Scientist: The target is a plasmid stabilization protein from Pseudomonadaceae: MTARAFQVRFSASARTGALDQMHHLAKSVSRREALAKMTSVVDEVASELRKSPLAHPIAAAGAEFGIARYREIAKSGYRAGYLIDEARREAVVLAIFRDGQDIRELLYRHLLIS

The starting antibody Fv is: VH: QVQLVQSGAEVKKPGASVKVSCKASGYTSISSAIQWVRQAPGQGLEWMGYIFPNGRIKKYAQNFQDRVTMTRDTSISTAYMELSRLRSDDTAVYYCARVDKGIDLETTKLYWGQGTTVTVSS VL: DIVMSQSPSSLSASVGDRVTITCKSSQSLFYSKFNKNALAWYQQKPGKSPKLLIYWASNRESGVPDRFSGSGSGTDFTLTISSLQPEDFATYYCQQYYNSRTFGQGTKLEIK

A model of the two together, with the target as the first chain:
Amino acid sequence: MTARAFQVRFSASARTGALDQMHHLAKSVSRREALAKMTSVVDEVASELRKSPLAHPIAAAGAEFGIARYREIAKSGYRAGYLIDEARREAVVLAIFRDGQDIRELLYRHLLIS
Amino acid sequence: QVQLVQSGAEVKKPGASVKVSCKASGYTSISSAIQWVRQAPGQGLEWMGYIFPNGRIKKYAQNFQDRVTMTRDTSISTAYMELSRLRSDDTAVYYCARVDKGIDLETTKLYWGQGTTVTVSS
Amino acid sequence: DIVMSQSPSSLSASVGDRVTITCKSSQSLFYSKFNKNALAWYQQKPGKSPKLLIYWASNRESGVPDRFSGSGSGTDFTLTISSLQPEDFATYYCQQYYNSRTFGQGTKLEIK
Repeated sequence: MTARAFQVRFSASARTGALDQMHHLAKSVSRREALAKMTSVVDEVASELRKSPLAHPIAAAGAEFGIARYREIAKSGYRAGYLIDEARREAVVLAIFRDGQDIRELLYRHLLIS
Repeated sequence: QVQLVQSGAEVKKPGASVKVSCKASGYTSISSAIQWVRQAPGQGLEWMGYIFPNGRIKKYAQNFQDRVTMTRDTSISTAYMELSRLRSDDTAVYYCARVDKGIDLETTKLYWGQGTTVTVSS
Repeated sequence: DIVMSQSPSSLSASVGDRVTITCKSSQSLFYSKFNKNALAWYQQKPGKSPKLLIYWASNRESGVPDRFSGSGSGTDFTLTISSLQPEDFATYYCQQYYNSRTFGQGTKLEIK
């Protein structure tokens, strides 16, 4: 109940994903507005995962690739995919993408190294 | 600690098939695909394909597409590679390998089987 | 398929030398979604399984000595051994994993 808040870390791929979404949105709104929107999404994701990292659903895409505990959180038309290290009390965000985008190619590429 | 143990050496005639097994021990929370690589005597490494843990996601190198089958039996943590219609130039050491990922999917550790020598001679 | 070309095919060097091995791909290995290049380097000693040295072009695998480093981007990549040791006698392979997988033909390093 009064357990320590989780640490939240954004991987390199998540940071690149957020930039890609900002650039995509900037085609429809101003660059300033796109930056503000994506900053808000990132902040909301981080805030929610610090509080309740286990409250969001396990996504089927992870199971296809053997990542049994891959979760997704939805915020403001975007999704963030993440994993939890319960022992270290750390949530690691792996991807940020628009609702409706298929994340399977991204996960596939992550898992094919070597 | 992860260990991959392959089945023993095989001697086959041209036209036969061979099935090599690769048993994994040790486990991580993020298991990746089992890769298969071969090496003919005095030659370089040749990638043959991979198979993911669910057994349904797999890819074969084009050179082997019509002759190779990769399967898994998860109940015994074992992957299989079967090569059919063997030729003398299929004589090689066959390796399995497994990539383990850190939780951020960026840190990588690679484990290899000991190799299985397959000799194809008439 | 992406073709990987290594240079040189073989070389001889003395203990303490700086050695470079190059690898060129027929197309870019830069994966923009990860901001990384999908290239690995392997070491193989006679009669042994290959050993991963470098992944994502420049990341050393754990336990690999600091004298091994990888660099490059796009289509041009380099493995450097800054001070050659006797145990570095081996064959070295690059490998792309951008699309499918392809090994270079290998570079045999002999110690004088």

All structures and binding outcomes here are computed predictions, not laboratory measurements.

With each chain numbered sequentially, H: and L: marking the antibody's heavy and light chains and target residues unprefixed, what does H:D104N/H:E106Y do?

Colleague: It is predicted to be severely damaging. In CDR-H3, H:Asp104 forms a salt bridge with Arg9 and H:Glu106 hydrogen-bonds to the Ala12 backbone. The mutant loses both charges and cannot be placed reliably on the target. Either replacement could be responsible.

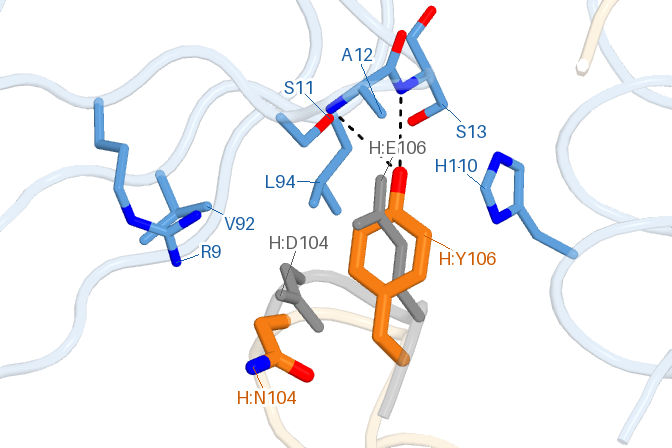
H:D104N/H:E106Y is shown near Arg9, Ala12 and Ser13, with old side chains gray, new ones orange and target residues blue. Only one of the repeated predictions is pictured each time, with dashes for its possible hydrogen bonds; the description keeps to bonds found in a majority of the models.

Scientist: What about L:F34Y, in CDR-L1?

Colleague: Predicted binding is weaker. L:Phe34 rests against Ser13, Leu106, Arg109 and His110. An added hydroxyl may fit poorly there, but the mutant has no dependable pose to confirm that.

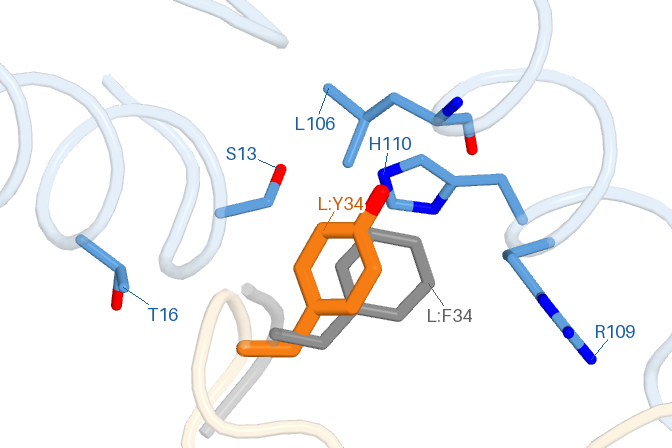
L:F34Y is overlaid on the parent's pose, near Ser13, Leu106, Arg109 and His110.

Scientist: And L:A38Y/L:N99G?

Colleague: It outperforms in silico and becomes the parent sequence. In CDR-L1, L:Ala38 makes no consistent contact, whereas L:Tyr38 hydrogen-bonds to the Arg109 backbone and lies against Arg109 and Leu112. In CDR-L3, L:Asn99 only grazes Arg109, and glycine has no lasting contact. Elsewhere, L:Tyr97 gains Leu112, while H:Phe52 loses it, L:Trp56 loses Ile113 and the H:Asp104 salt bridge disappears. Tyrosine plausibly fills empty space, though neither replacement is tested alone.

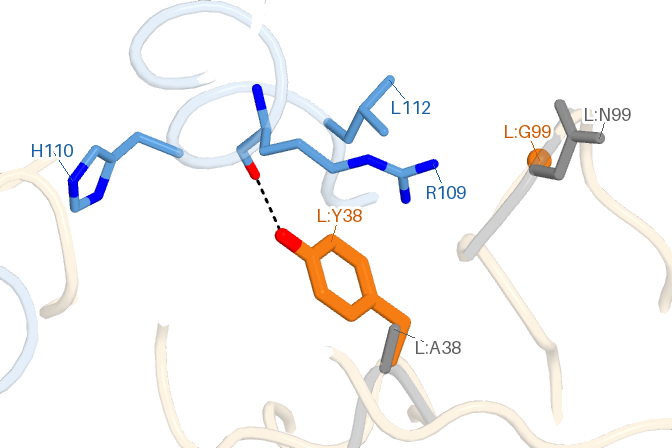
L:A38Y/L:N99G is shown with Arg109, His110 and Leu112.

Scientist: How does H:V99A fare on that background?

Colleague: It is predicted to be tolerated, with little change, so the parent sequence stays. H:Val99 in CDR-H3 touches Ile113 and Ser114, which the shorter alanine no longer holds. H:Ile57 also loses Glu64, but the Arg9 salt bridge returns, perhaps compensating.

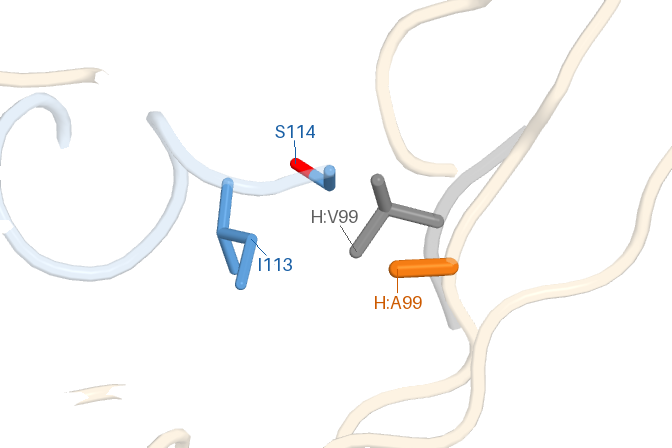
H:V99A appears beside Ile113 and Ser114.

Scientist: What happens with H:D104Y?

Colleague: Predicted binding is far weaker. H:Asp104 now only brushes Arg9, Val92, Leu94 and His110, so its contacts hardly explain why tyrosine leaves no reliable pose. A small acidic residue may support the loop's shape or charge balance.

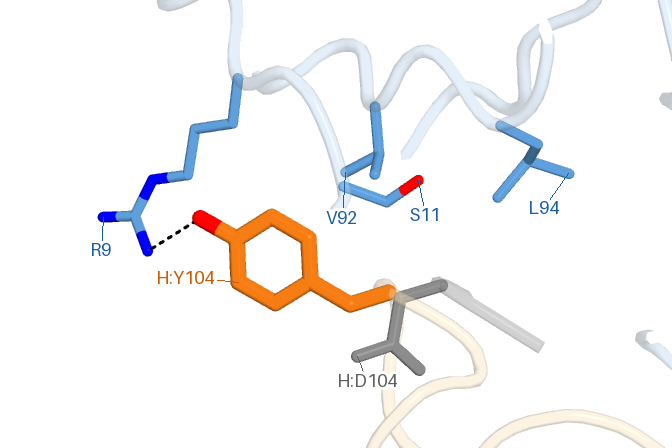
H:D104Y is drawn with Arg9, Ser11, Val92 and Leu94.

Scientist: And next door, H:I103Q?

Colleague: That mutant is inferior by the score. H:Ile103 covers the strand residues Leu83, Ile84, Asp85 and Val92. Glutamine keeps only Ile84 and Asp85, although H:Asp104 picks up Val92 and the Arg9 salt bridge. This largely nonpolar patch seems to prefer a branched hydrocarbon to an amide.

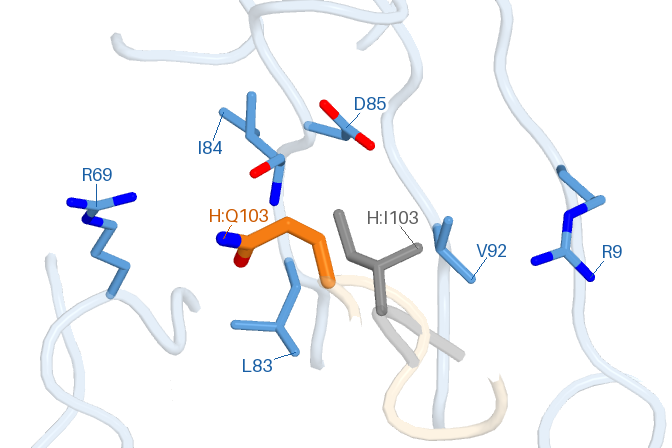
H:I103Q is shown against Leu83, Ile84, Asp85 and Val92.

Scientist: What does L:Y98W/L:R101Y do in CDR-L3?

Colleague: It underperforms in silico. L:Trp98 preserves the tyrosine's packing and main-chain hydrogen bond with Arg109. L:Arg101 touches Leu112 and bonds to its backbone, while L:Tyr101 touches Leu112 and Ile113 and bonds to the Ile113 backbone instead. With CDR-H3 also gaining contacts, the interface offers no clear explanation.

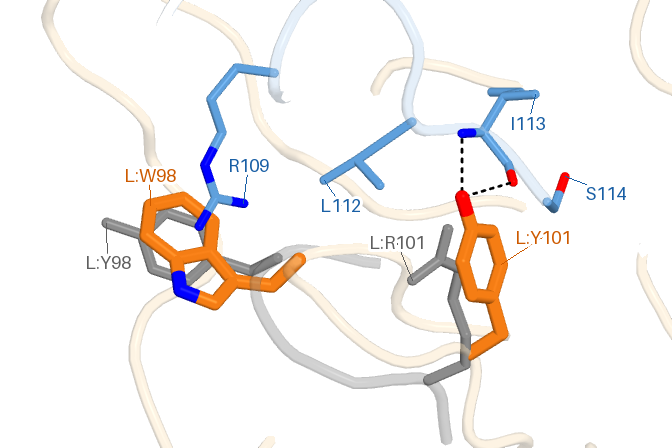
L:Y98W/L:R101Y appears with Arg109, Leu112, Ile113 and Ser114.

Scientist: How about H:F52M, in CDR-H2?

Colleague: Predicted binding is about the same, and the parent sequence is kept. H:Phe52 meets Phe65, Tyr108 and Leu111. Methionine retains only Leu111, and L:Arg101 stops packing against Leu112. A flexible hydrophobic side chain apparently suffices here.

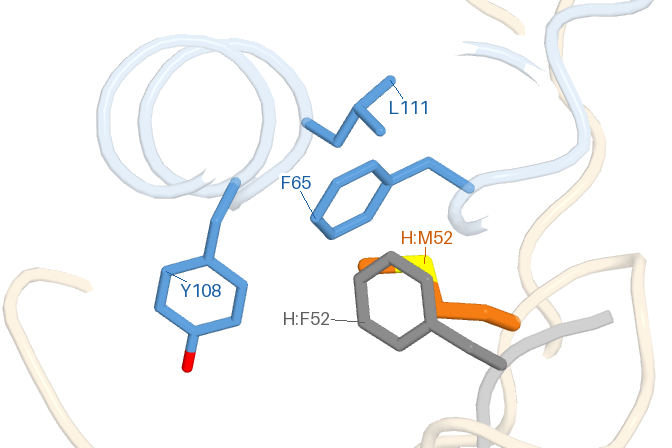
H:F52M is drawn beside Phe65, Tyr108 and Leu111.

Scientist: What comes of L:F34E?

Colleague: It is expected to be a weaker binder. Glutamate hydrogen-bonds to Ser13 and keeps Leu106, but gives up the ring's contacts with Arg109 and His110. H:Leu105 also loses Leu83, while the Arg9 salt bridge returns. Nonpolar packing probably matters more at this site than a new polar bond.

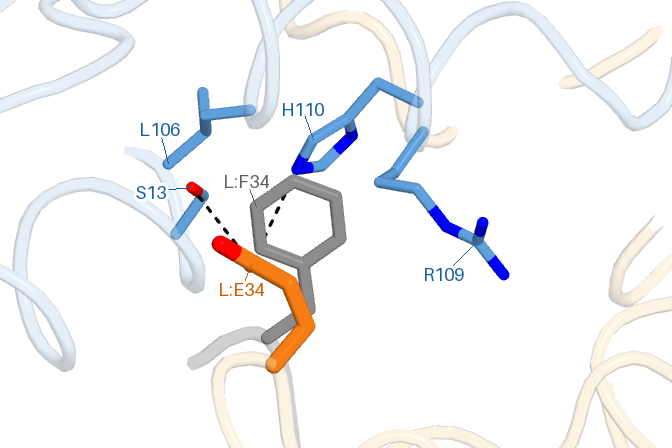
L:F34E is shown among Ser13, Leu106, Arg109 and His110.

Scientist: And L:R101H?

Colleague: This replacement is predicted to be advantageous and joins the parent sequence. Arginine's packing and backbone hydrogen bond at Leu112 give way to histidine resting against Ile113. A compact side chain may suit the target's C-terminal tail better than arginine or tyrosine, though the contacts alone don't establish why.

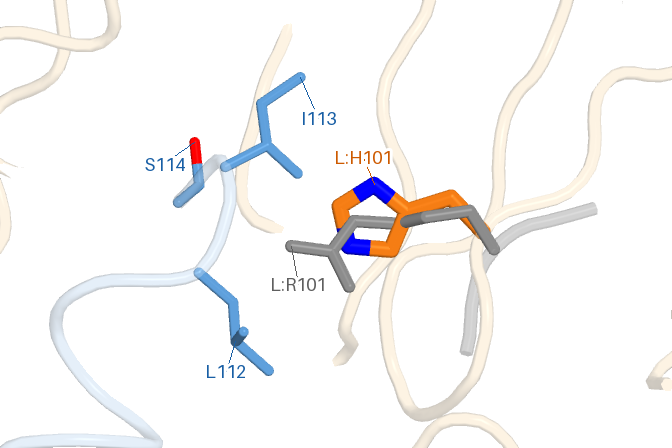
L:R101H appears with Leu112, Ile113 and Ser114.

Scientist: What about H:T108Q/L:Y97S?

Colleague: It is markedly inferior by the score. H:Thr108 in CDR-H3 contacts Ile113, and L:Tyr97 in CDR-L3 covers Leu112 and Ile113. In the mutant, glutamine hydrogen-bonds to Ser114 and serine to the Ile113 backbone. Uncovering the tail's hydrophobic side chains likely costs more than these bonds repay, but the replacements' effects cannot be separated.

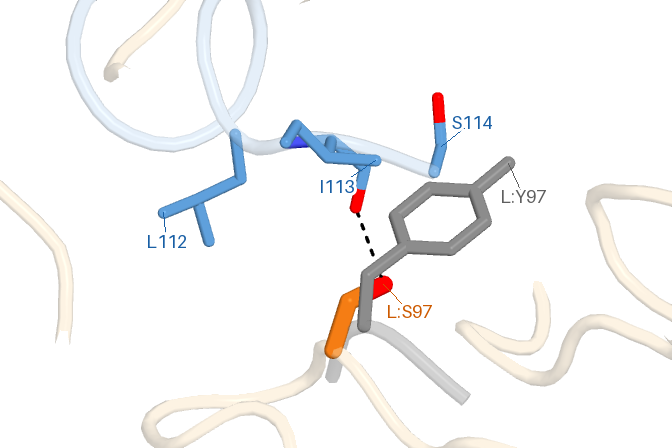
L:Y97S is drawn with Leu112, Ile113 and Ser114.

Scientist: How does L:F34L compare?

Colleague: Predicted binding is stronger, and this becomes the parent sequence. Leucine drops phenylalanine's contact with Ser13 but keeps Leu106, Arg109 and His110. Taken with tyrosine and glutamate, that suggests the site favors a nonpolar side chain of modest size.

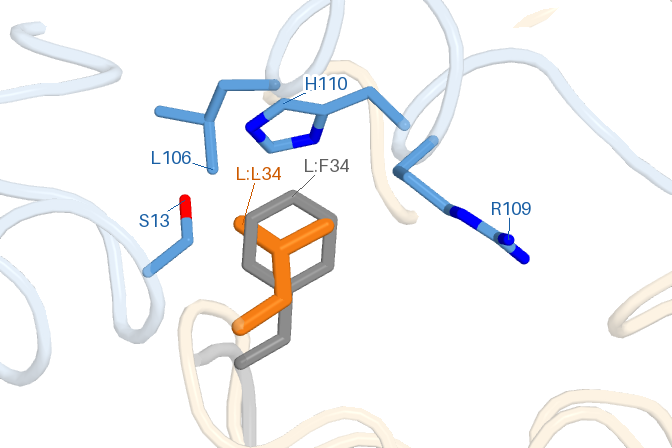
L:F34L is shown near Ser13, Leu106, Arg109 and His110.

Scientist: What is the effect of H:P53D/H:E106H?

Colleague: The pair is predicted to be damaging. H:Pro53 in CDR-H2 sits against Phe65 and Gly66, and H:Glu106 now hydrogen-bonds to Ser13's backbone and side chain. Neither new residue maintains a contact, and H:Ile57 and L:Tyr55 lose Glu64 and Ile113, respectively. Lost packing, lost hydrogen bonds or both could account for it.

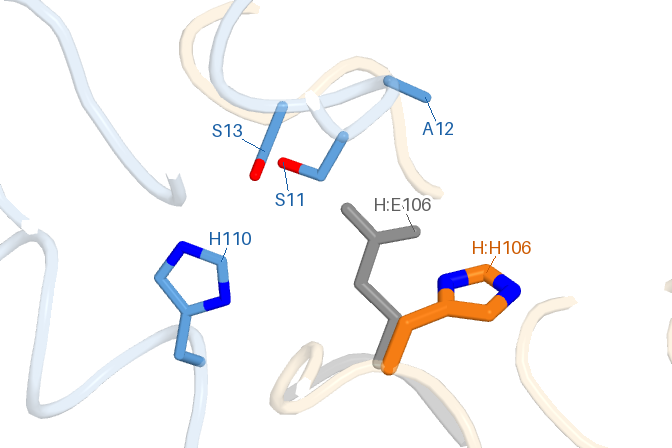
H:E106H appears beside Ser11, Ala12, Ser13 and His110.

Scientist: And H:V99P/L:L34M?

Colleague: It is expected to be a much weaker binder. In the parent sequence, H:Val99 touches Ile113, and L:Leu34 meets Leu106, Arg109 and His110. The mutant has no trustworthy placement. Proline may distort CDR-H3, or methionine may fit less snugly than leucine, but neither is isolated.

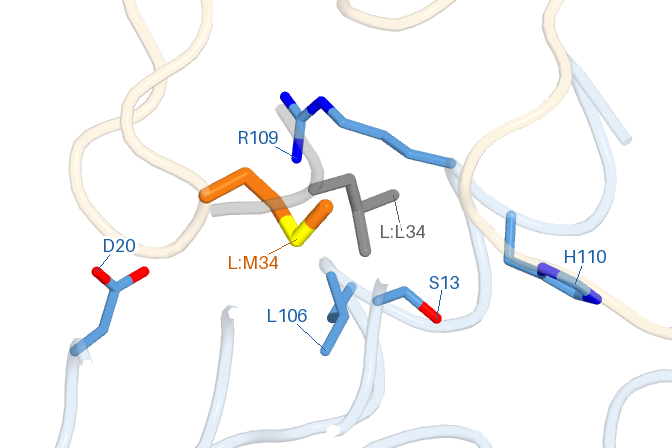
L:L34M is drawn with Ser13, Leu106, Arg109 and His110.

Scientist: Which design comes out best overall?

Colleague: The one carrying L:F34L/L:A38Y/L:N99G/L:R101H. It far outperforms the start in silico, with moderate confidence in its modelled interface. Its sequence is: VH: QVQLVQSGAEVKKPGASVKVSCKASGYTSISSAIQWVRQAPGQGLEWMGYIFPNGRIKKYAQNFQDRVTMTRDTSISTAYMELSRLRSDDTAVYYCARVDKGIDLETTKLYWGQGTTVTVSS VL: DIVMSQSPSSLSASVGDRVTITCKSSQSLFYSKLNKNYLAWYQQKPGKSPKLLIYWASNRESGVPDRFSGSGSGTDFTLTISSLQPEDFATYYCQQYYGSHTFGQGTKLEIK

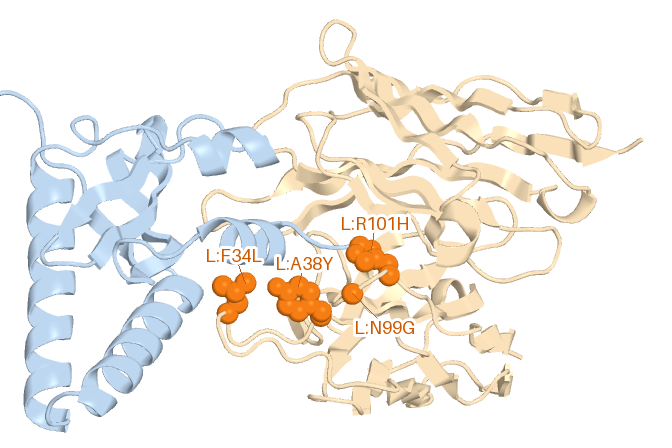
The whole final complex shows the target in pale blue and the binder in pale orange, with side chains that differ from the start as orange spheres.

Scientist: So what does this target want from a binder?

Colleague: The predictions favor enclosing its last helix and tail, from Leu106 to Ser114. That means leucine at L:34, tyrosines at L:38 and L:97 around Leu112, and histidine at L:101, which meets Ser114 in the final model. Support for both tyrosines comes from paired replacements.

On the heavy chain, they favor hydrophobic H:Ile103 against the strands, alongside H:Leu105, and keeping H:Asp104. Less certainly, they favor H:Pro53 by Phe65 and H:Glu106 by Ser13. Methionine at H:52 and alanine at H:99 are tolerated without gain.

They argue against tyrosine or glutamate at L:34, glutamine at H:103 and tyrosine at H:104, and suggest caution with proline at H:99. More broadly, exchanging nonpolar packing for new hydrogen bonds tends to weaken predicted binding to this target.